The binder covered a surface of strands, loops and short helical stretches on an RBD domain-containing protein from Timema, where hydrophobic patches lay among lysines and arginines. All structures and binding changes described here were computed, not measured.

Target sequence: MFGSQTSGECALCRVFLPDGATTVVQTKPHETVRDLVIRLLDKRGLHFSAFEVFVDSSLQPICLDEESRVLSRQEVQIEQRVVFRLDLPNRKTIGVKAKPKKRLSEVLRPILYKYNYRLDCVTLCLVS

Starting minibinder, 70 residues: QRVEEFKGERLYFEVRPLLPGAEPFENDPIRELYVPDDNNPPAPPFRPRPGMTMSEILKEMTLEQLAALQ

In silico complex, binder last:
Amino acid sequence: MFGSQTSGECALCRVFLPDGATTVVQTKPHETVRDLVIRLLDKRGLHFSAFEVFVDSSLQPICLDEESRVLSRQEVQIEQRVVFRLDLPNRKTIGVKAKPKKRLSEVLRPILYKYNYRLDCVTLCLVS
Amino acid sequence: QRVEEFKGERLYFEVRPLLPGAEPFENDPIRELYVPDDNNPPAPPFRPRPGMTMSEILKEMTLEQLAALQ
Repeated sequence: MFGSQTSGECALCRVFLPDGATTVVQTKPHETVRDLVIRLLDKRGLHFSAFEVFVDSSLQPICLDEESRVLSRQEVQIEQRVVFRLDLPNRKTIGVKAKPKKRLSEVLRPILYKYNYRLDCVTLCLVS
Repeated sequence: QRVEEFKGERLYFEVRPLLPGAEPFENDPIRELYVPDDNNPPAPPFRPRPGMTMSEILKEMTLEQLAALQ
């Protein structure tokens, strides 16, 4: 469609939510990708602790601090994630951002291996 | 991708060696983000068995199950 005022169309993106729903969202000035996703999820009553955003067929997530206008005219996929803090026995603390349907053991095994620990040789404590 | 994480203020694990005597130590604020690269299919929900320790139970739960505990 050709028109004299296209700023609204140029500012739009199509967003695919993890539940299979799709919606059209307008990007805004001075807004990050993170901000756009948060306001979209809030409008729908959804509260993810973390997420990743993919544009078109990309296999790499976009940086959430990018200006939301980079999403204009793109298809965008939002995937839910879980984040947690992990204190390792070597006095390092790391953040982990992983898929919700993964077992904690599946996520921890490669991390612990990197630091020369075996999952079967450690005790895991949930810190409240 | 920046290391700026949502602080897992609601979900926080400590890994300790099984051998006693190690001093607990808290590091500086989170400076490293780990994002697993995996294509494994989703795990079915975990159901505890009698005799499992809490550590064993936590290891087998999915992240969404663990997040729901908080």

At the start, binder E32 and Y34 paired backbones with target G95 and K97. Binder L63 nestled among target V82, F84, A98, P100 and L104, while binder D38, E60 and E64 formed salt bridges with target K102, R103 and K101, respectively. Each trial modified the best design so far, called the reference.

## Trial 1: T62D+E64F

T62D+E64F versus the reference: a large predicted advantage to the reference. Binder T62 had rested against target K101 and K102, and E64, in the binder's second helix, had paired its charge with K101. The variant could not be placed reliably. Losing that salt bridge may have hurt, but neither substitution was tested alone.

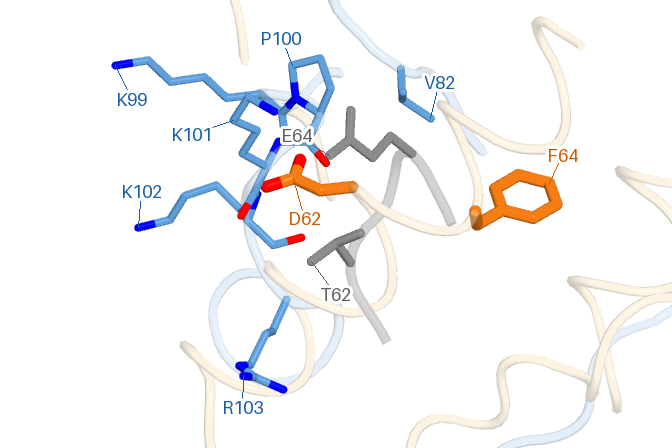
T62D+E64F overlaid on the earlier pose near target P100, K101 and K102, with old side chains gray, new ones orange and target residues blue. In every panel, a dashed line is a polar contact in that particular model; the discussion ignores those that don't recur across predictions.

## Trial 2: F13W+A43W

With F13W+A43W, the target was expected to be held far more weakly. In the binder's loops, F13 had contacted target L104 and L124 through L126, and A43 had met K101 and R103. No dependable pose emerged, so crowding by either bulky tryptophan remained a conjecture.

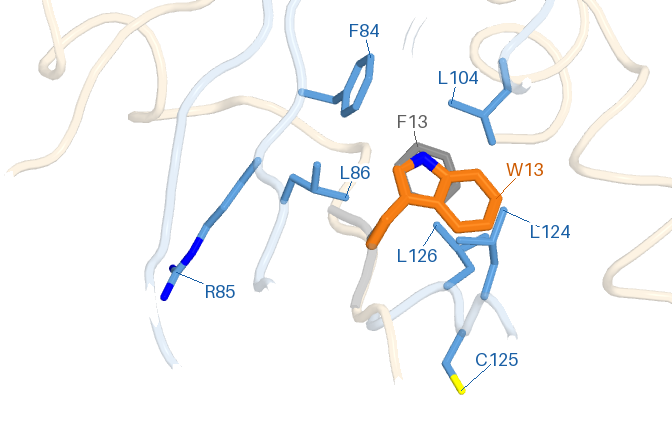
F13W beside target L104, L124, C125 and L126.

## Trial 3: V15L

The short version for V15L: likely no change in binding. V15, in the binder's first strand, had lacked a stable contact. Leucine reached target L86, P89, L112, V122 and L124 and made a backbone hydrogen bond with D87. This hydrophobic patch suited leucine, so the contacts did not explain the tie.

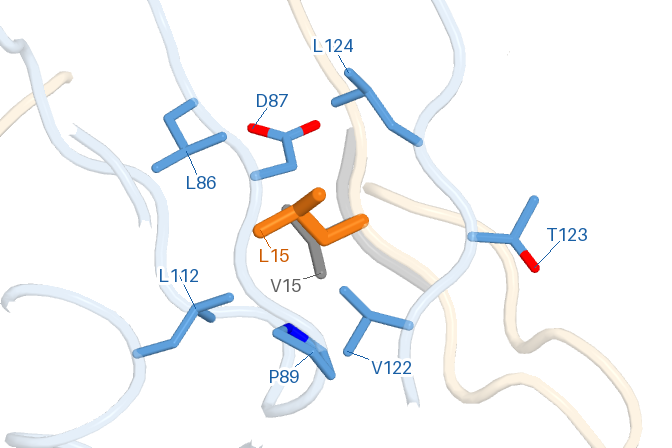
V15L among target L86, P89, L112, V122 and L124.

## Trial 4: R16L+E64D

For R16L+E64D, the computed binding verdict was neutral. Binder R16 had made no lasting contact, whereas L16 lay along target V83, F84 and R85. Binder D64 preserved the backbone bond to target P100 and the salt bridge to K101, suggesting that a shorter acid could serve there.

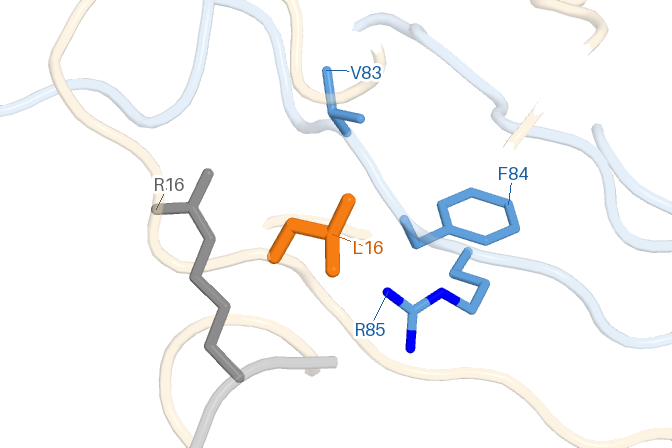
R16L near target V83, F84 and R85, with the old binder overlaid on the new pose.

## Trial 5: R16K+N40H

In the modelled complex, R16K+N40H bound about as favorably as the reference. The pose shifted, and binder K16 gained a backbone bond to target T123, an interaction that needs no particular side chain. Binder H40, like the asparagine before it, only grazed target K102 and E106. The starting design remained the reference.

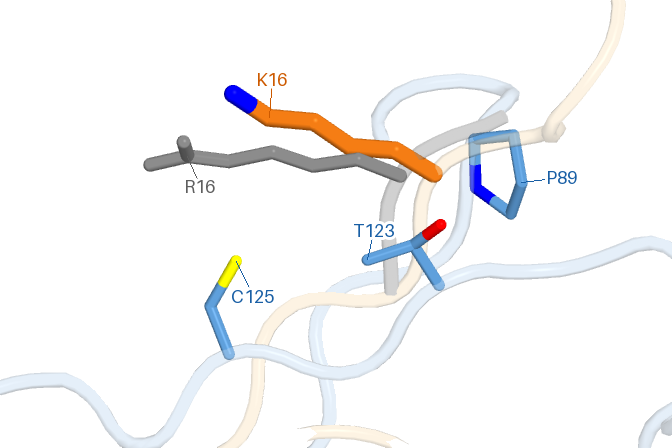
R16K near target P89, T123 and C125.

## Trial 6: P17V

The P17V binder was predicted to bind more strongly and became the reference. Proline, in the first strand, had made no persistent contact. Valine formed a backbone bond with target D87 and settled against P89, L112, V122 and L124. As the pose shifted, binder E4 gained a salt bridge to target R85, and binder F13 left target L104 and L124.

Valine favors strands and supplies the backbone NH that proline lacks. Since V15L had reached the same patch without benefit, better strand pairing may have mattered more than hydrophobic contact alone.

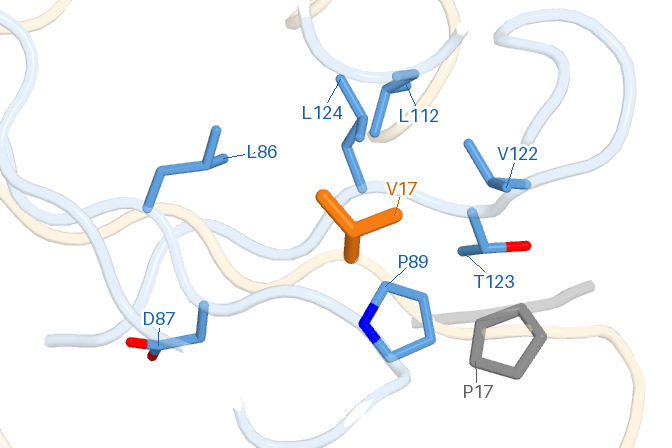
P17V near target D87, P89, L112, V122 and L124, with the old binder overlaid on the new pose.

## Trial 7: E60A+M61R

E60A+M61R versus the new reference: the reference won by a wide margin in predicted binding. Alanine removed binder E60's salt bridge to target R103. Binder M61 had paired backbones with target L104, but in a shifted pose arginine met L126 and S128 instead. Displacement of this loop plausibly contributed, although the two effects were not separated.

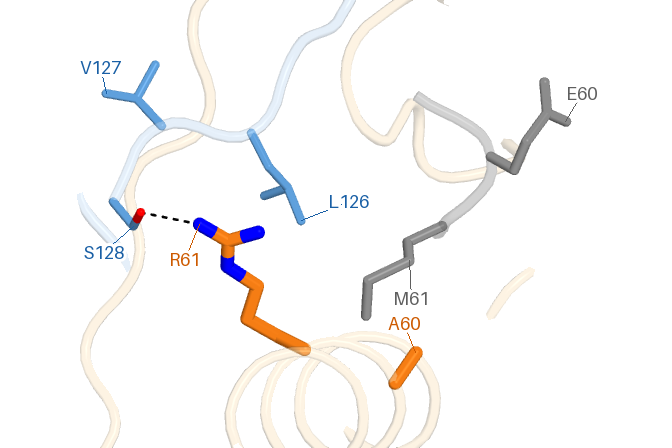
E60A+M61R with target L126, V127 and S128, the old binder overlaid on the new pose.

## Trial 8: L33P

Had L33P been adopted, the predicted hold on the target would have weakened. L33, in the binder's second strand, had covered target G95, V96 and K97, whereas proline merely brushed G95. Besides losing that packing, its constrained backbone probably suited the paired strand poorly.

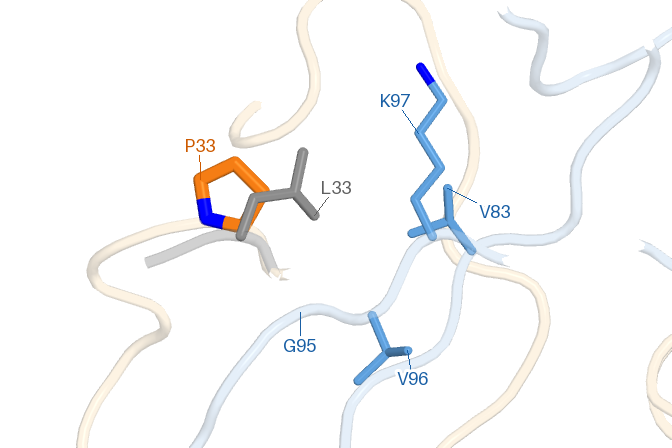
L33P beside target G95, V96 and K97.

## Trial 9: L11I

In brief, L11I likely left binding unchanged. Both isomers, in a binder loop, lay against target V83, F84 and R85. This contact apparently tolerated a change in branching when size and hydrophobicity were preserved.

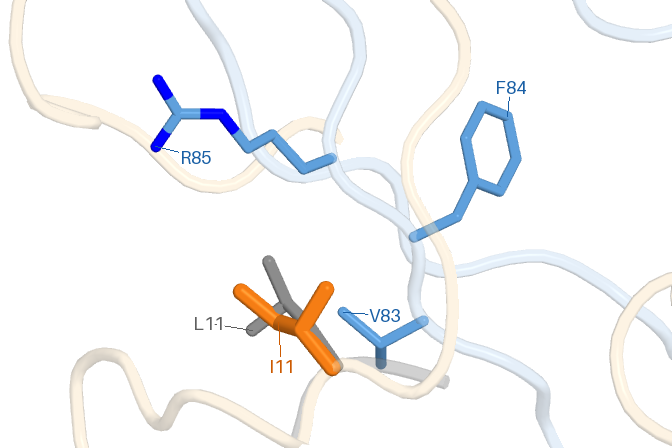
L11I beside target V83, F84 and R85.

## Trial 10: D28E

The predicted verdict on D28E was neutral. This binder loop residue stopped packing against target R91 but retained its backbone hydrogen bonds to R91 and T93. Those bonds seemed to matter more than the length of the acid.

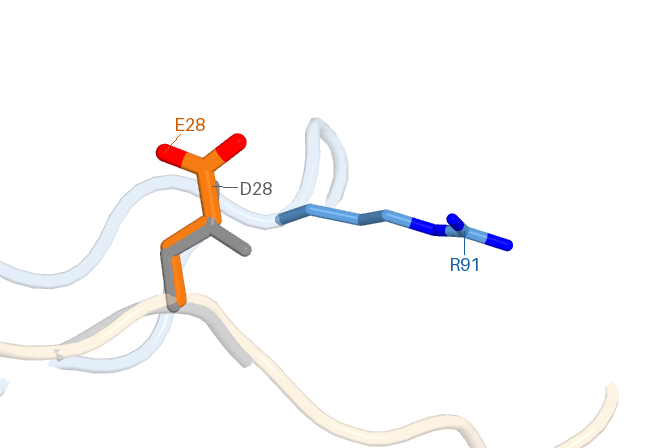
D28E beside target R91.

## Trial 11: E14R+N27Y

As modelled, E14R+N27Y bound more favorably than the reference, and both substitutions were carried forward with P17V. E14, in the binder's first strand, had formed a salt bridge with target R85 while lying near the like-charged D87. Arginine reversed the arrangement, bridging to D87 beside the positive R85, and kept the backbone bond to V127.

Binder Y27 retained its loop's packing against target D87 and R91 but lost asparagine's hydrogen bonds to the backbone of L88, R91 and K92. The gain could have come from the new charge pairing, the broad aromatic ring, or both.

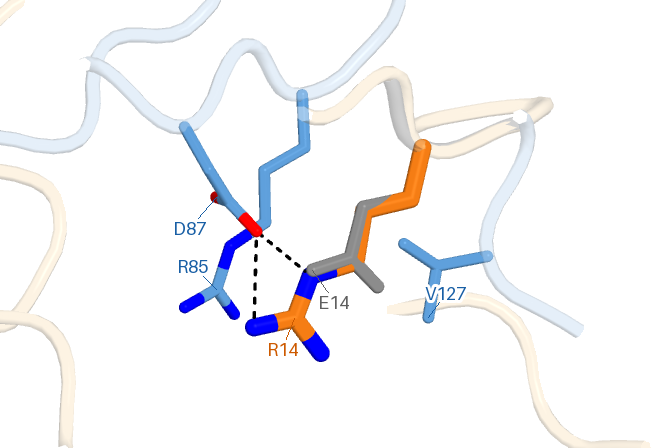
E14R beside target R85, D87 and V127.

## Trial 12: E60G

On evaluation, E60G was predicted to bind about as strongly as the reference. At the end of the binder's first helix, the salt bridge to target R103 gave way to a backbone hydrogen bond with that residue. The charge thus appeared dispensable, making M61R the likelier cause of the loss in trial 7.

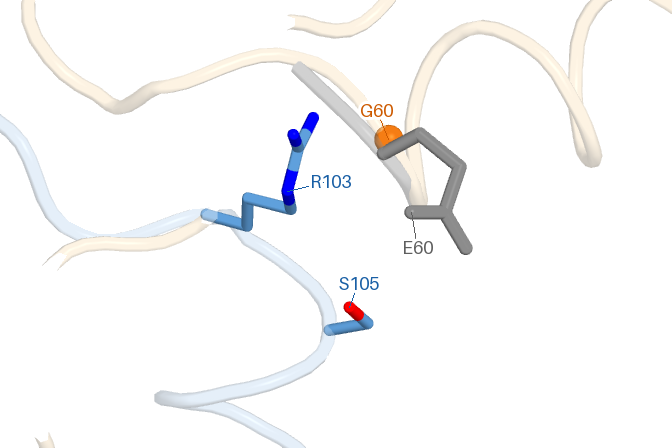
E60G near target R103 and S105.

## Trial 13: P44W

P44W versus the reference: the computed advantage went to the reference. Binder P44 had hydrogen-bonded through its backbone to target R103, but tryptophan found no stable contact. Binder D28 also lost its bond to target T93. Proline's rigidity may have kept the loop positioned for R103.

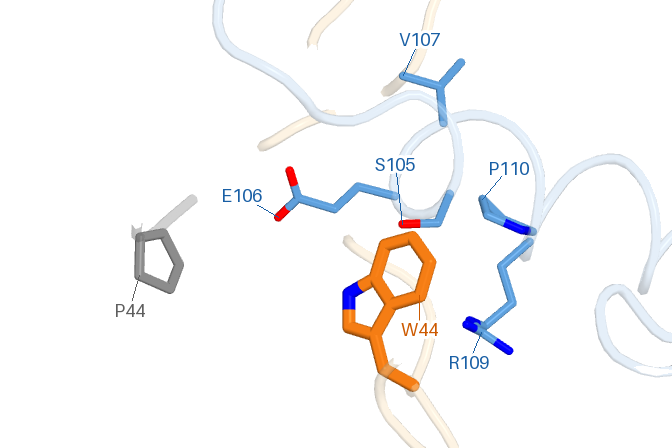
P44W with target S105, E106, R109 and P110, the old binder overlaid on the new pose.

## Trial 14: Y27F+L33F

Adopting Y27F+L33F was expected to loosen the hold on the target. Binder F27 contacted target D87 and R91 as tyrosine had. Binder F33 kept target G95 but exchanged V96 and K97 for V83. That loss echoed L33P and pointed toward position 33, though the missing tyrosine hydroxyl could also have mattered.

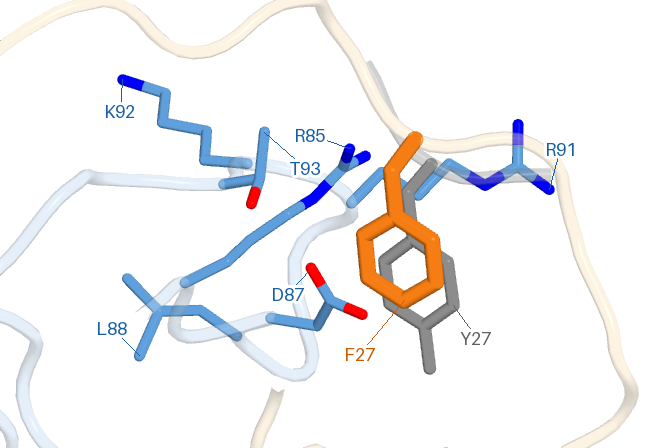
Y27F beside target D87 and R91.

## Trial 15: I30L

The short version for I30L: probably no change in binding. Leucine preserved this binder loop's packing against target R85, T93 and I94, as might be expected of an isomer. Binder D28 and L33 lost contacts with target T93 and K97, respectively, at no evident cost.

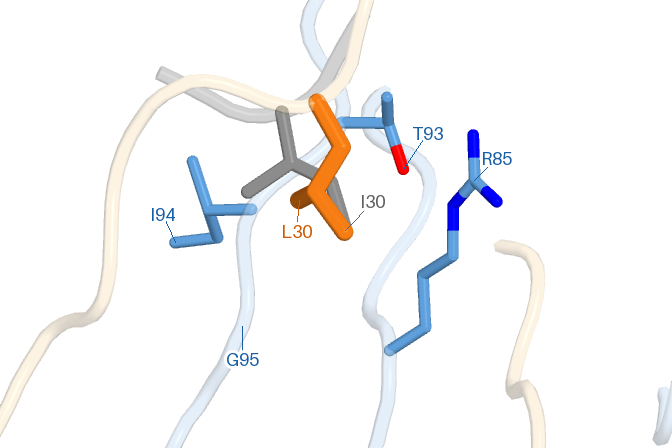
I30L beside target R85, T93 and I94.

## Trial 16: R14V+E60W

For R14V+E60W, the modelled binding verdict was neutral. Binder V14 lost the salt bridge to target D87 but kept its packing against R85 and V127 and its backbone bond to V127. Binder W60 replaced the salt bridge to target R103 with packing and a backbone hydrogen bond. Neither bridge seemed essential, although opposing effects could have cancelled.

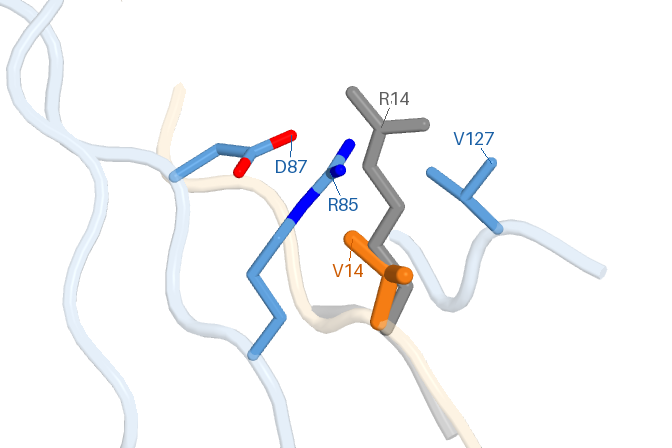
R14V beside target R85, D87 and V127.

## What the target favored

The best design carried E14R+P17V+N27Y and was predicted to bind far better than the start, with a confidently modelled interface.

Final sequence: QRVEEFKGERLYFRVRVLLPGAEPFEYDPIRELYVPDDNNPPAPPFRPRPGMTMSEILKEMTLEQLAALQ

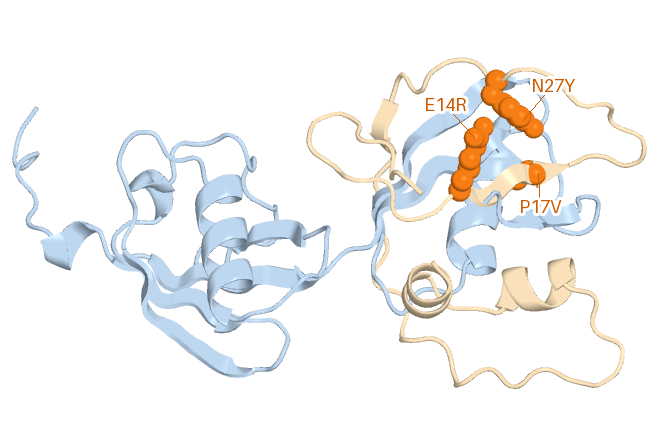
The final complex, with the target pale blue, the binder pale orange and the side chains changed by E14R+P17V+N27Y as orange spheres.

The predictions favored extensive backbone pairing. Binder residues 12 to 18 bonded to target segments V83 to D87 and T123 to V127, while binder E32 and Y34 paired with target G95 and K97. Aliphatic side chains suited these strands: valine at binder position 17 against target P89, L112, V122 and L124, and leucine at binder position 33 across target G95 to K97. Binder F13, L58, L63 and L66 supplied further hydrophobic packing.

Binder R14 and Y27 were favored as a pair near target D87, though the arginine appeared replaceable. Either acid seemed to serve at binder position 64, either leucine or isoleucine at 11 and 30, and position 60 needed no charge.

The predictions argued against proline at binder positions 17 and 33 and tryptophan at 44. Paired substitutions also cast doubt on bulkier residues at 13, 33 and 43, and on disturbing binder residues 61 to 64, whose backbone held target P100 to L104.